The target is a bacterial D-threitol dehydrogenase.

Target sequence: MKPFSELLSLAGRTAVVTGGASGIGLAIAQRLAGQGAVVCLVDRNEKVAEIAVGLGSQHCGVHTDVTDEAAIATACSTILSQLGHVDILVNNAGIALIASAAELETSAWDLTMAINLRAPFLFARALGPAMCKKGFGRIVNIASQAALVALDKHAAYGASKAGILGLTKVLAFEWGPSGVTVNAISPTVVETELGKQVWSGPVGDAFRAQVPTGRFAQPDEIACAVAYLVSNAAAMVNGENLVVDGGYTIR

Starting nanobody, numbered sequentially along its chain: QVQLVESGGGLVQAGGSLRLSCAASESILDFIAMGWFRQAPGPEREFVATILWYGGFTYYRNSVKGRFTISRDNAKNTVYLQMNNMKPEDTAVYYCAAGEDDYVALLGYYDYWGQGTQVTVSS

The two are predicted to dock like this:
């Protein structure tokens, strides 16, 4: 029986984290690197390579517009050249374009789908086949509580995050025989610097009161869930949506 | 510390045109969204236009569609608002705003704000 700490170790693994330059994505990258993975950050932020080196000189970053299919293909080719292989893919890049459904323009809808849903598919399609051929892979898609319950003015966002749950199931089914697991994580509001600004005051207090744990999640609490799902300890977790919301959605 | 500086405000005749500029102290490519808001005499600041990093996607308040155009010059770290066919109801202080994080409420959630520039449209 191997120690649980050895099962959780990511030593010798390589990981791609989209949206990895800030917020939840950076916390995920830090946690995976702390478990021994070499990480490559993918982000729209031009400083992404600098941010990655700040985690350690073995890590890298690729500046990428994830709405551009050719840019994703180029990014994946660059990553494979630099890392040699990819064991772990975390699809975290996303955007929330907030407007009432009656006023939401089609361009904002289409952009939301391109970033939150199509890009995860394109990354998985680019990297997943090699994982299957190797016989090992871990894909984690960051969804949201909005995939499960309604949030006011979140029509495109909620639709895109619910769609991630469907994509997760199909890829889990197709690639499971090859030793690749595909799962989603659905967080509640996470205490990033922006989240603190947006959710301060009476509205945020009322929302926290609806969460059974009485608070929002910290970024590393999501990162820990990712670290488990990509580990050897999670080999039988496949096609799952792990809700990390303090009980918000079960009430 | 990010600073946004608006310029180009002033007095214009109804039907005329004016171009606002917003110079950023850092690369505007670091922001997921930049936008313009305005505040007329009265209680509320209102959304005017937003340009997103992704493909330069733009979003406008209905009352300015077809008359106003938001654009950016990445080399100059500057966002513009071209205001054509101006009307007296466009009179306001115009504010530039920038959002850094992936949570973008098109109508109000921006991290950084400029000091504003006055635009006055005479009848």
């Amino acid at each position: 029986m191997k120690p649980f700490s050895e099962l959780l170790s990511l030593a010798g693994r390589t990981a791609v984290v989209t949206g990895g330059a800030s917020g939840i994505g950076l916390a995920i990258a830090q946690r995976l690197a702390g478990q021994g993975a070499v990480v490559c950050l993918v982000d729209r932020n031009e400083k992404v390579a600098e941010i990655a080196v700040g985690l350690g000189s073995q890590h890298c970053g690729v500046h990428t517009d994830v709405t551009d299919e050719a840019a994703i293909a180029t990014a994946c080719s660059t990553i494979l050249s630099q890392l040699g292989h990819v064991d772990i893919l975390v699809n975290n890049a996303g955007i929330a374009l907030i407007a009432s459904a009656a006023e939401l323009e089609t361009s904002a809808w289409d952009l939301t789908m391109a970033i939150n849903l199509r890009a995860p598919f394109l990354f998985a399609r680019a990297l997943g086949p090699a994982m299957c051929k190797k016989g090992f892979g871990r894909i984690v898609n960051i969804a949201s509580q909005a995939a499960l319950v309604a949030l006011d003015k979140h029509a495109a966002y909620g639709a895109s995050k619910a769609g991630i749950l469907g994509l997760t199931k199909v890829l889990a089914f197709e690639w499971g025989p090859s030793g690749v697991t595909v799962n989603a994580i659905s967080p509640t509001v996470v205490e990033t610097e922006l989240g603190k600004q947006v959710w301060s005051g009476p509205v945020g207090d009322a929302f926290r009161a609806q969460v059974p744990t009485g608070r929002f999640a910290q970024p590393d609490e999501i990162a820990c869930a990712v670290a488990y799902l990509v580990s050897n300890a999670a080999a039988m977790v496949n096609g799952e949506n792990l809700v990390v919301d303090g009980g918000y959605t079960i009430r | 510390q990010v600073q946004l500086v608006e310029s180009g405000g002033g007095l214009v005749q109804a039907g005329g045109s004016l171009r606002l500029s917003c110079a950023a102290s850092e690369s505007i490519l670091d922001f997921i969204a930049m936008g313009w808001f305005r505040q007329a005499p009265g209680p509320e600041r209102e959304f005017v236009a937003t340009i997103l990093w992704y493909g330069g996607f733009t979003y406008y308040r209905n009352s300015v569609k077809g008359r106003f155009t938001i654009s950016r010059d990445n080399a100059k770290n500057t966002v513009y608002l071209q205001m054509n066919n101006m009307k007296p109801e466009d009179t306001a202080v115009y504010y530039c705003a920038a959002g850094e994080d992936d949570y973008v409420a098109l109508l109000g959630y921006y991290d950084y704000w400029g000091q504003g520039t006055q635009v006055t449209v005479s009848s």

Every structure and binding outcome here is predicted, not measured.

With F31W, Y59T, E100Q and L106M, the modelled complex seems more loosely bound than the starting one. The binder's Y59 rests against target E105, and its L106 against target L97. The short threonine makes no steady contact, and the methionine only brushes target A96 and I98. Q100 adds a backbone hydrogen bond to target R44, but the binder shifts and its D30 loses a salt bridge to target K47. The starting sequence remains the working design.

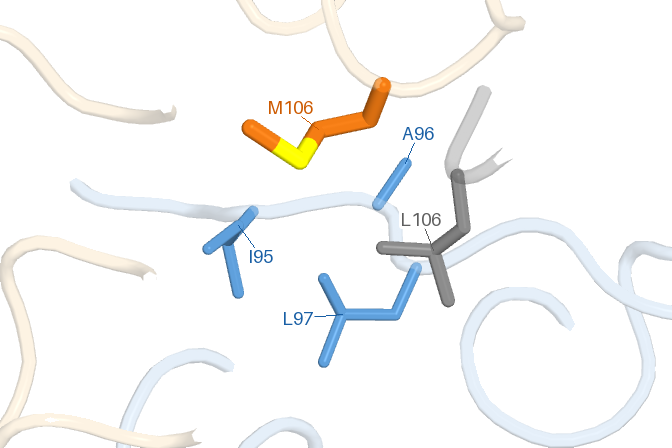
L106M near target I95, A96 and L97, with the old binder laid onto the new pose, the old side chain gray, the new one orange and target residues blue. Throughout, dashed lines are the polar contacts of just the one model drawn; the text follows the consensus of the predictions, so the two can differ.

Against the target, the F31R, T58N, Y59S and E100W variant is predicted to perform far worse than the working design. It has no reliable placement, so there are no new contacts to explain the drop. Binder positions 31 and 100 both lie beside target R44, and adding a positive charge while removing a negative one may be unwelcome there.

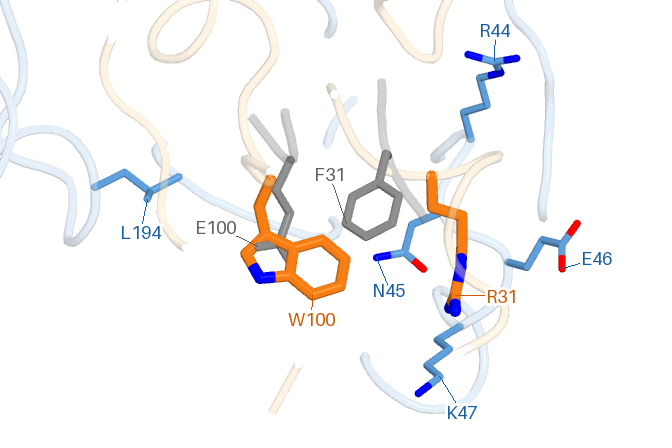
F31R and E100W with target R44, N45, E46, K47 and L194.

D102E and D111E on the binder: predicted binding is up on the working design. Each edit lengthens an acidic side chain in CDR3 by one carbon. Position 102 keeps its packing on target G94 and its backbone hydrogen bond with target A96, while position 111 goes from grazing target L194 to resting on it. The extra reach may help, though neither edit is tested alone. Both carry forward.

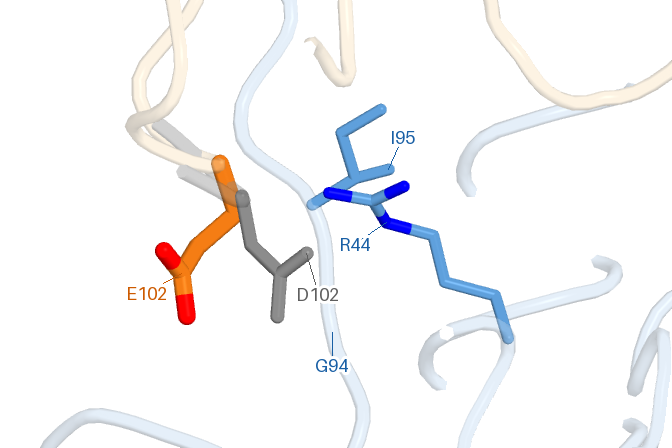
D102E with target R44, G94 and I95.

Given I32Y, F57L, E100Q and L106P, binding is expected to be greatly diminished. The binder's I32 sits against target R44 and I95, whereas the larger tyrosine only skims the surface. Its L106 shares a backbone hydrogen bond with target I98, and proline, which has no backbone NH and constrains the loop, loses that contact. L57 and Q100 find new partners, but the binder shifts and its W53 leaves target H63 and D65. The edits are dropped.

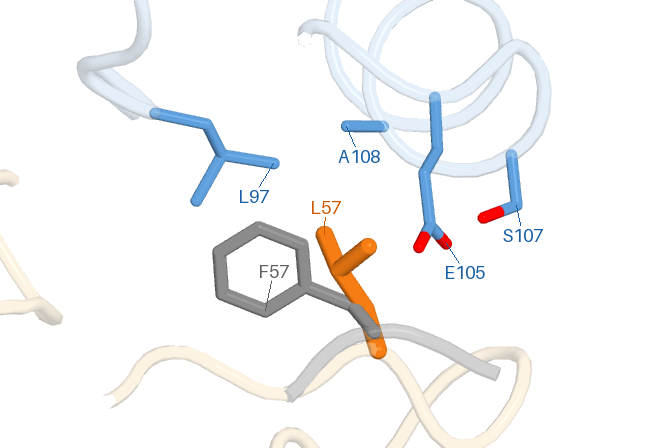
F57L near target L97, E105, S107 and A108, with the old binder laid onto the new pose.

Spread across all three binder loops, L29G, D30T, G55R and A105N strengthen predicted binding. Glycine gives up the leucine's packing on target E46 and its backbone hydrogen bond to target R44. The neighbours appear to compensate: T30 now makes a backbone bond to R44 and leans on target K47, while binder S27 hydrogen-bonds to E46. Elsewhere, R55 reaches target T67 with a hydrogen bond, and N105 settles against target I98. All four edits join the working design.

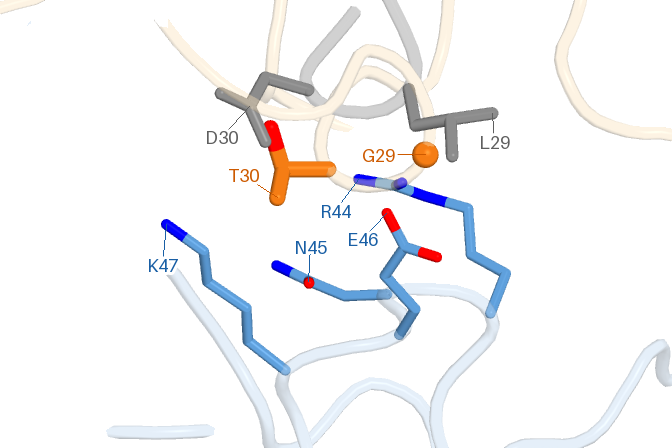
D30T and L29G with target R44, N45, E46 and K47.

With F31R and V104K, the modelled complex seems much more loosely bound. In the working design, F31 makes a backbone hydrogen bond to target R44, and V104 pairs its backbone with target A96 while touching target L97. The variant cannot be placed with confidence, so any reason is a guess, but arginine beside an arginine and lysine against a leucine are both poor chemical matches. Neither edit stays.

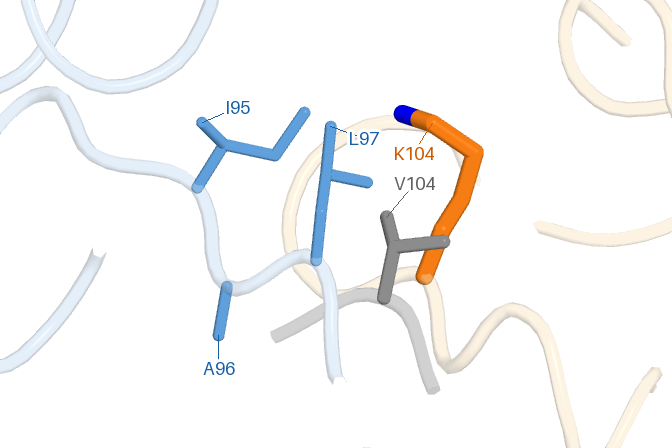
V104K with target I95, A96 and L97.

Against the target, the G29D and Y54I variant is predicted to fare far worse than the working design. The binder's Y54 ring spans target R44, T67, L111 and I115, and isoleucine keeps only T67 and L111. D29 gains a backbone hydrogen bond to target R44, but binder S27 and T30 lose their holds on target E46 and K47. The missing ring, the disturbed CDR1 or both could be responsible.

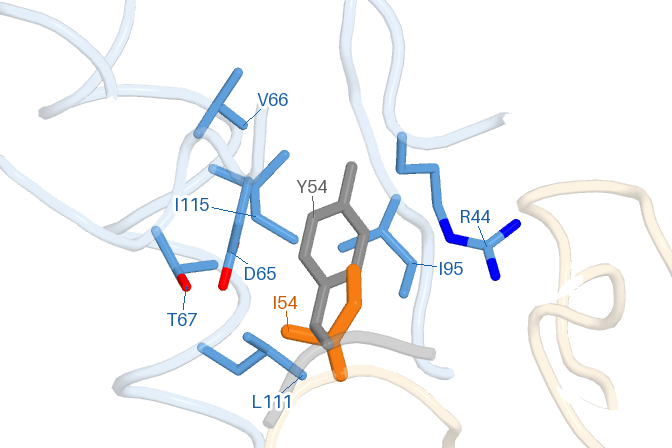
Y54I among target R44, T67, I95, L111 and I115.

V104L and N105L on the binder: computed binding is down from the working design. V104 and N105 lie along target A96, L97 and I98. After the edits, L104 sits against target L194 and G195 instead, without its backbone bond to A96, and L105 has no lasting contact. Added hydrophobicity does not seem to make up for displacing this part of CDR3, and the variant is set aside.

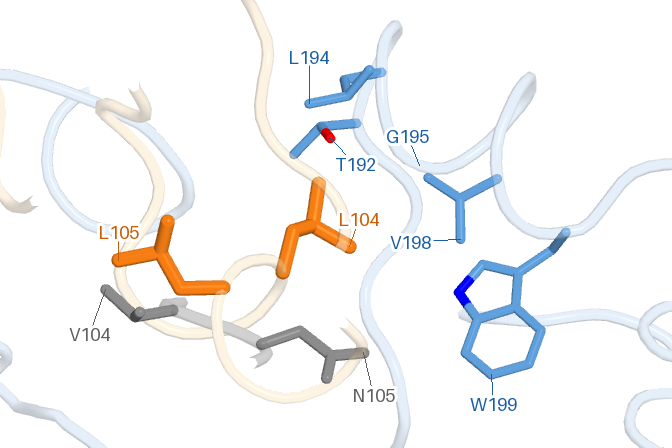
V104L and N105L near target L194, G195, V198 and W199, with the old binder laid onto the new pose.

Given L106E and Y109F, binding is expected to be greatly improved. Without the tyrosine hydroxyl, the ring at 109 contacts target L194 as well as V198, a sensible fit for two nonpolar side chains. E106 lies against target I98, which the leucine only brushed, presumably using the carbon portion of its side chain. Binder E102 also gains contact with target I95 and is no longer close to the like charge of target D43. The edits share the credit, and both are kept.

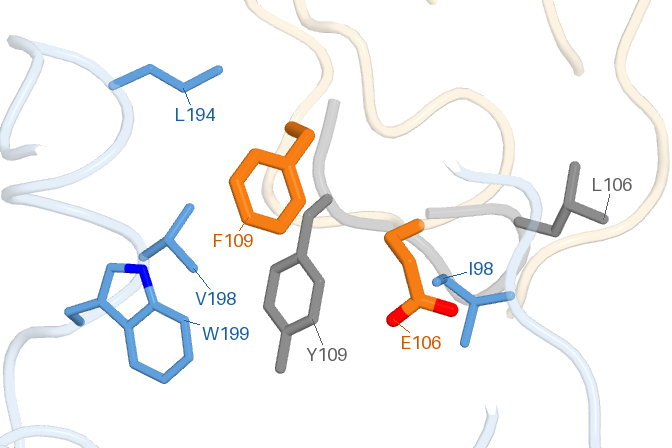
Y109F and L106E with target I98, L194, V198 and W199.

In the binder's CDR2 and CDR3, G56D and E100N leave predicted binding about as it is. Position 56 has no steady target contact before or after. Position 100 trades a glancing contact with target S22 for a hydrogen bond to target R44, which shows that a new hydrogen bond need not bring a net gain. The working design is unchanged.

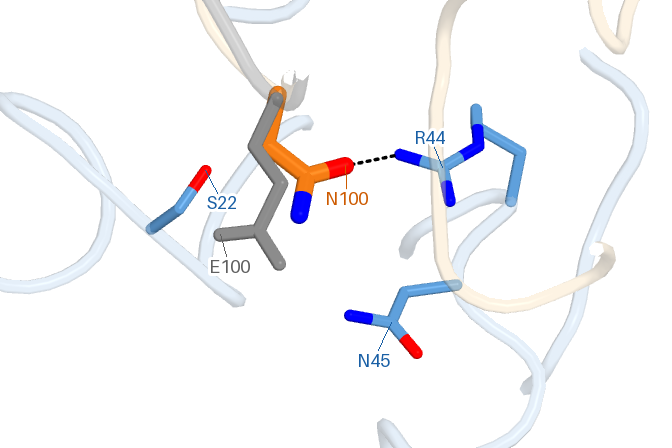
E100N with target S22, R44 and N45.

With S27T, L52N, Y54L and E106T, the modelled complex seems far more loosely bound. No trustworthy pose emerges, so only the old contacts offer clues. The edits alter the serine bonded to target E46, put a polar group near target I95 and L111, remove the broadly packed Y54 ring, and shorten the residue lying on target I98. Any of these could matter, and none carries forward.

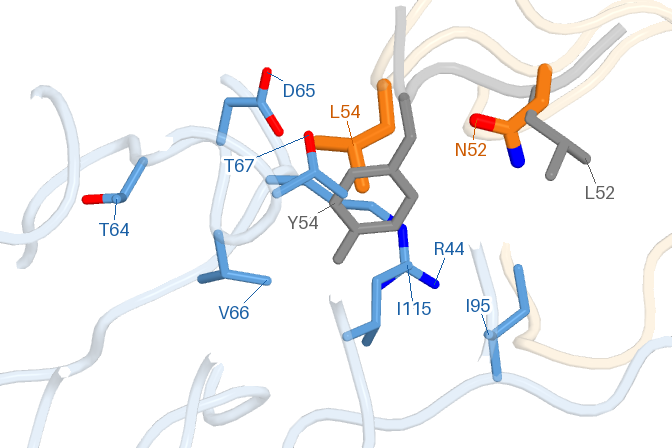
Y54L and L52N with target R44, V66, T67, I95 and I115.

Against the target, the L52S and F109Y variant is predicted to perform worse than the working design. The restored tyrosine leaves target L194 and V198 and only grazes target W199, which fits a preference for phenylalanine here. However, the small serine also loses a light contact with target L111, and binder Y54 comes off target I95, so the hydroxyl cannot take all the blame.

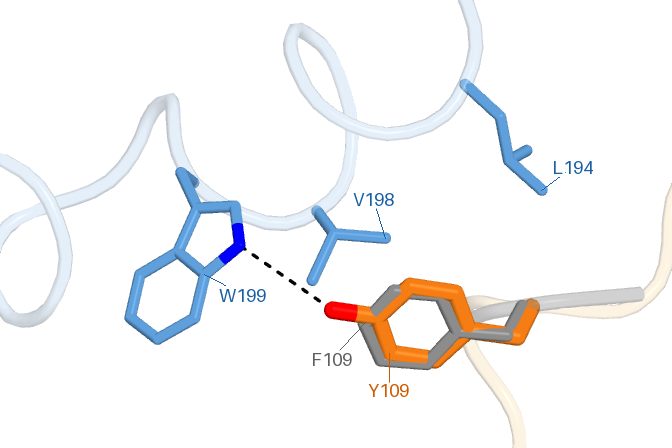
F109Y with target L194, V198 and W199.

T30Y, I32E, F57Y and E106N on the binder: predicted binding is down against the working design. Several new contacts look attractive. E32 forms a salt bridge with target R44, Y30 adds packing on target N45, and Y57 hydrogen-bonds to target E105, S107 and A108. Meanwhile N106 loses target I98, and binder F109 moves from target L194 and V198 to W199. Those nonpolar losses may outweigh the polar gains, and the edits are discarded.

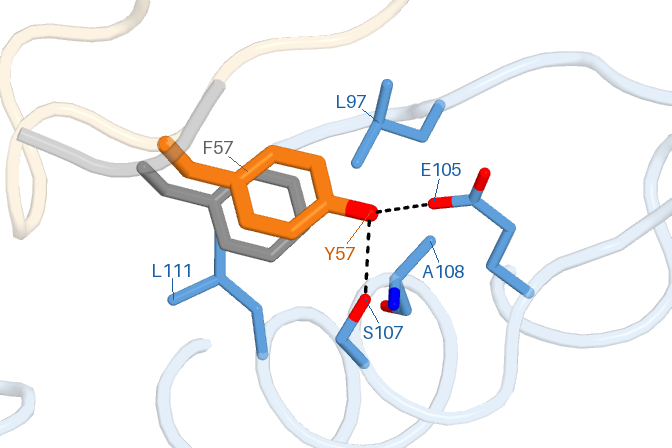
F57Y with target L97, E105, S107, A108 and L111.

Given Y54F, F57I, N105S and E111G, binding is expected to be sharply diminished. F54 remains well surrounded, so the trouble may lie with the other edits. I57 keeps target L111 but loses S107 and A108, S105 lacks the asparagine's hydrogen bond to the backbone of target I98, and G111 has no side chain to lay on target L194. Binder E102 also loses its hydrogen bond to target Y157. These edits are not kept.

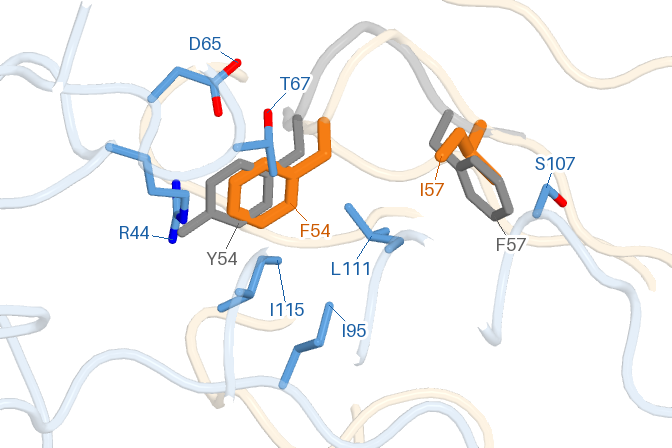
Y54F and F57I with target R44, T67, I95, S107, L111 and I115.

The best design overall carries L29G, D30T, G55R, D102E, A105N, L106E, Y109F and D111E. It is predicted to bind far better than the start, with a confidently modelled interface.

Final sequence: QVQLVESGGGLVQAGGSLRLSCAASESIGTFIAMGWFRQAPGPEREFVATILWYRGFTYYRNSVKGRFTISRDNAKNTVYLQMNNMKPEDTAVYYCAAGEDEYVNELGFYEYWGQGTQVTVSS

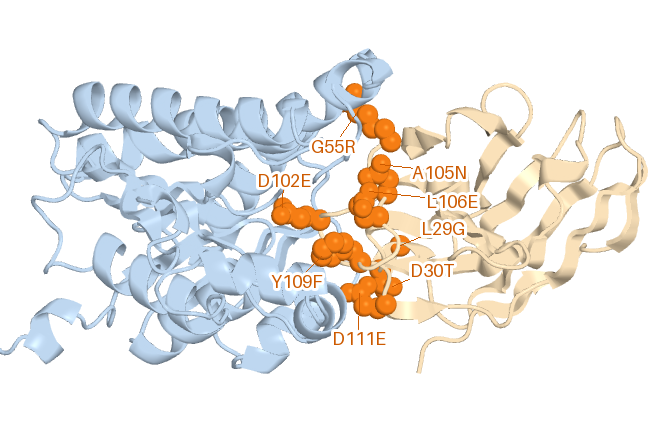
The whole final complex, with the target pale blue, the binder pale orange and side chains that differ from the start as orange spheres.

The predictions favor a CDR3 that follows target I95 to I98 closely: E102 and V104 pair their backbones with target A96, N105 hydrogen-bonds to target I98, and E106 packs beside it. Further along, they favor a nonpolar F109 on target L194 and V198, with a long E111 also reaching L194. In CDR2, they favor aromatic rings at 53, 54 and 57, with R55 reaching target T67. In CDR1, they favor S27, G29 and T30 lying along target R44 to K47, helped by backbone hydrogen bonds.

Because the edits come in groups, these preferences are inferences. The predictions argue against arginine at binder position 31, aliphatic replacements for the rings at 54 and 57, and lysine or leucine at 104. They also suggest that extra hydrogen bonds and salt bridges are a poor trade when CDR3 loses its packing.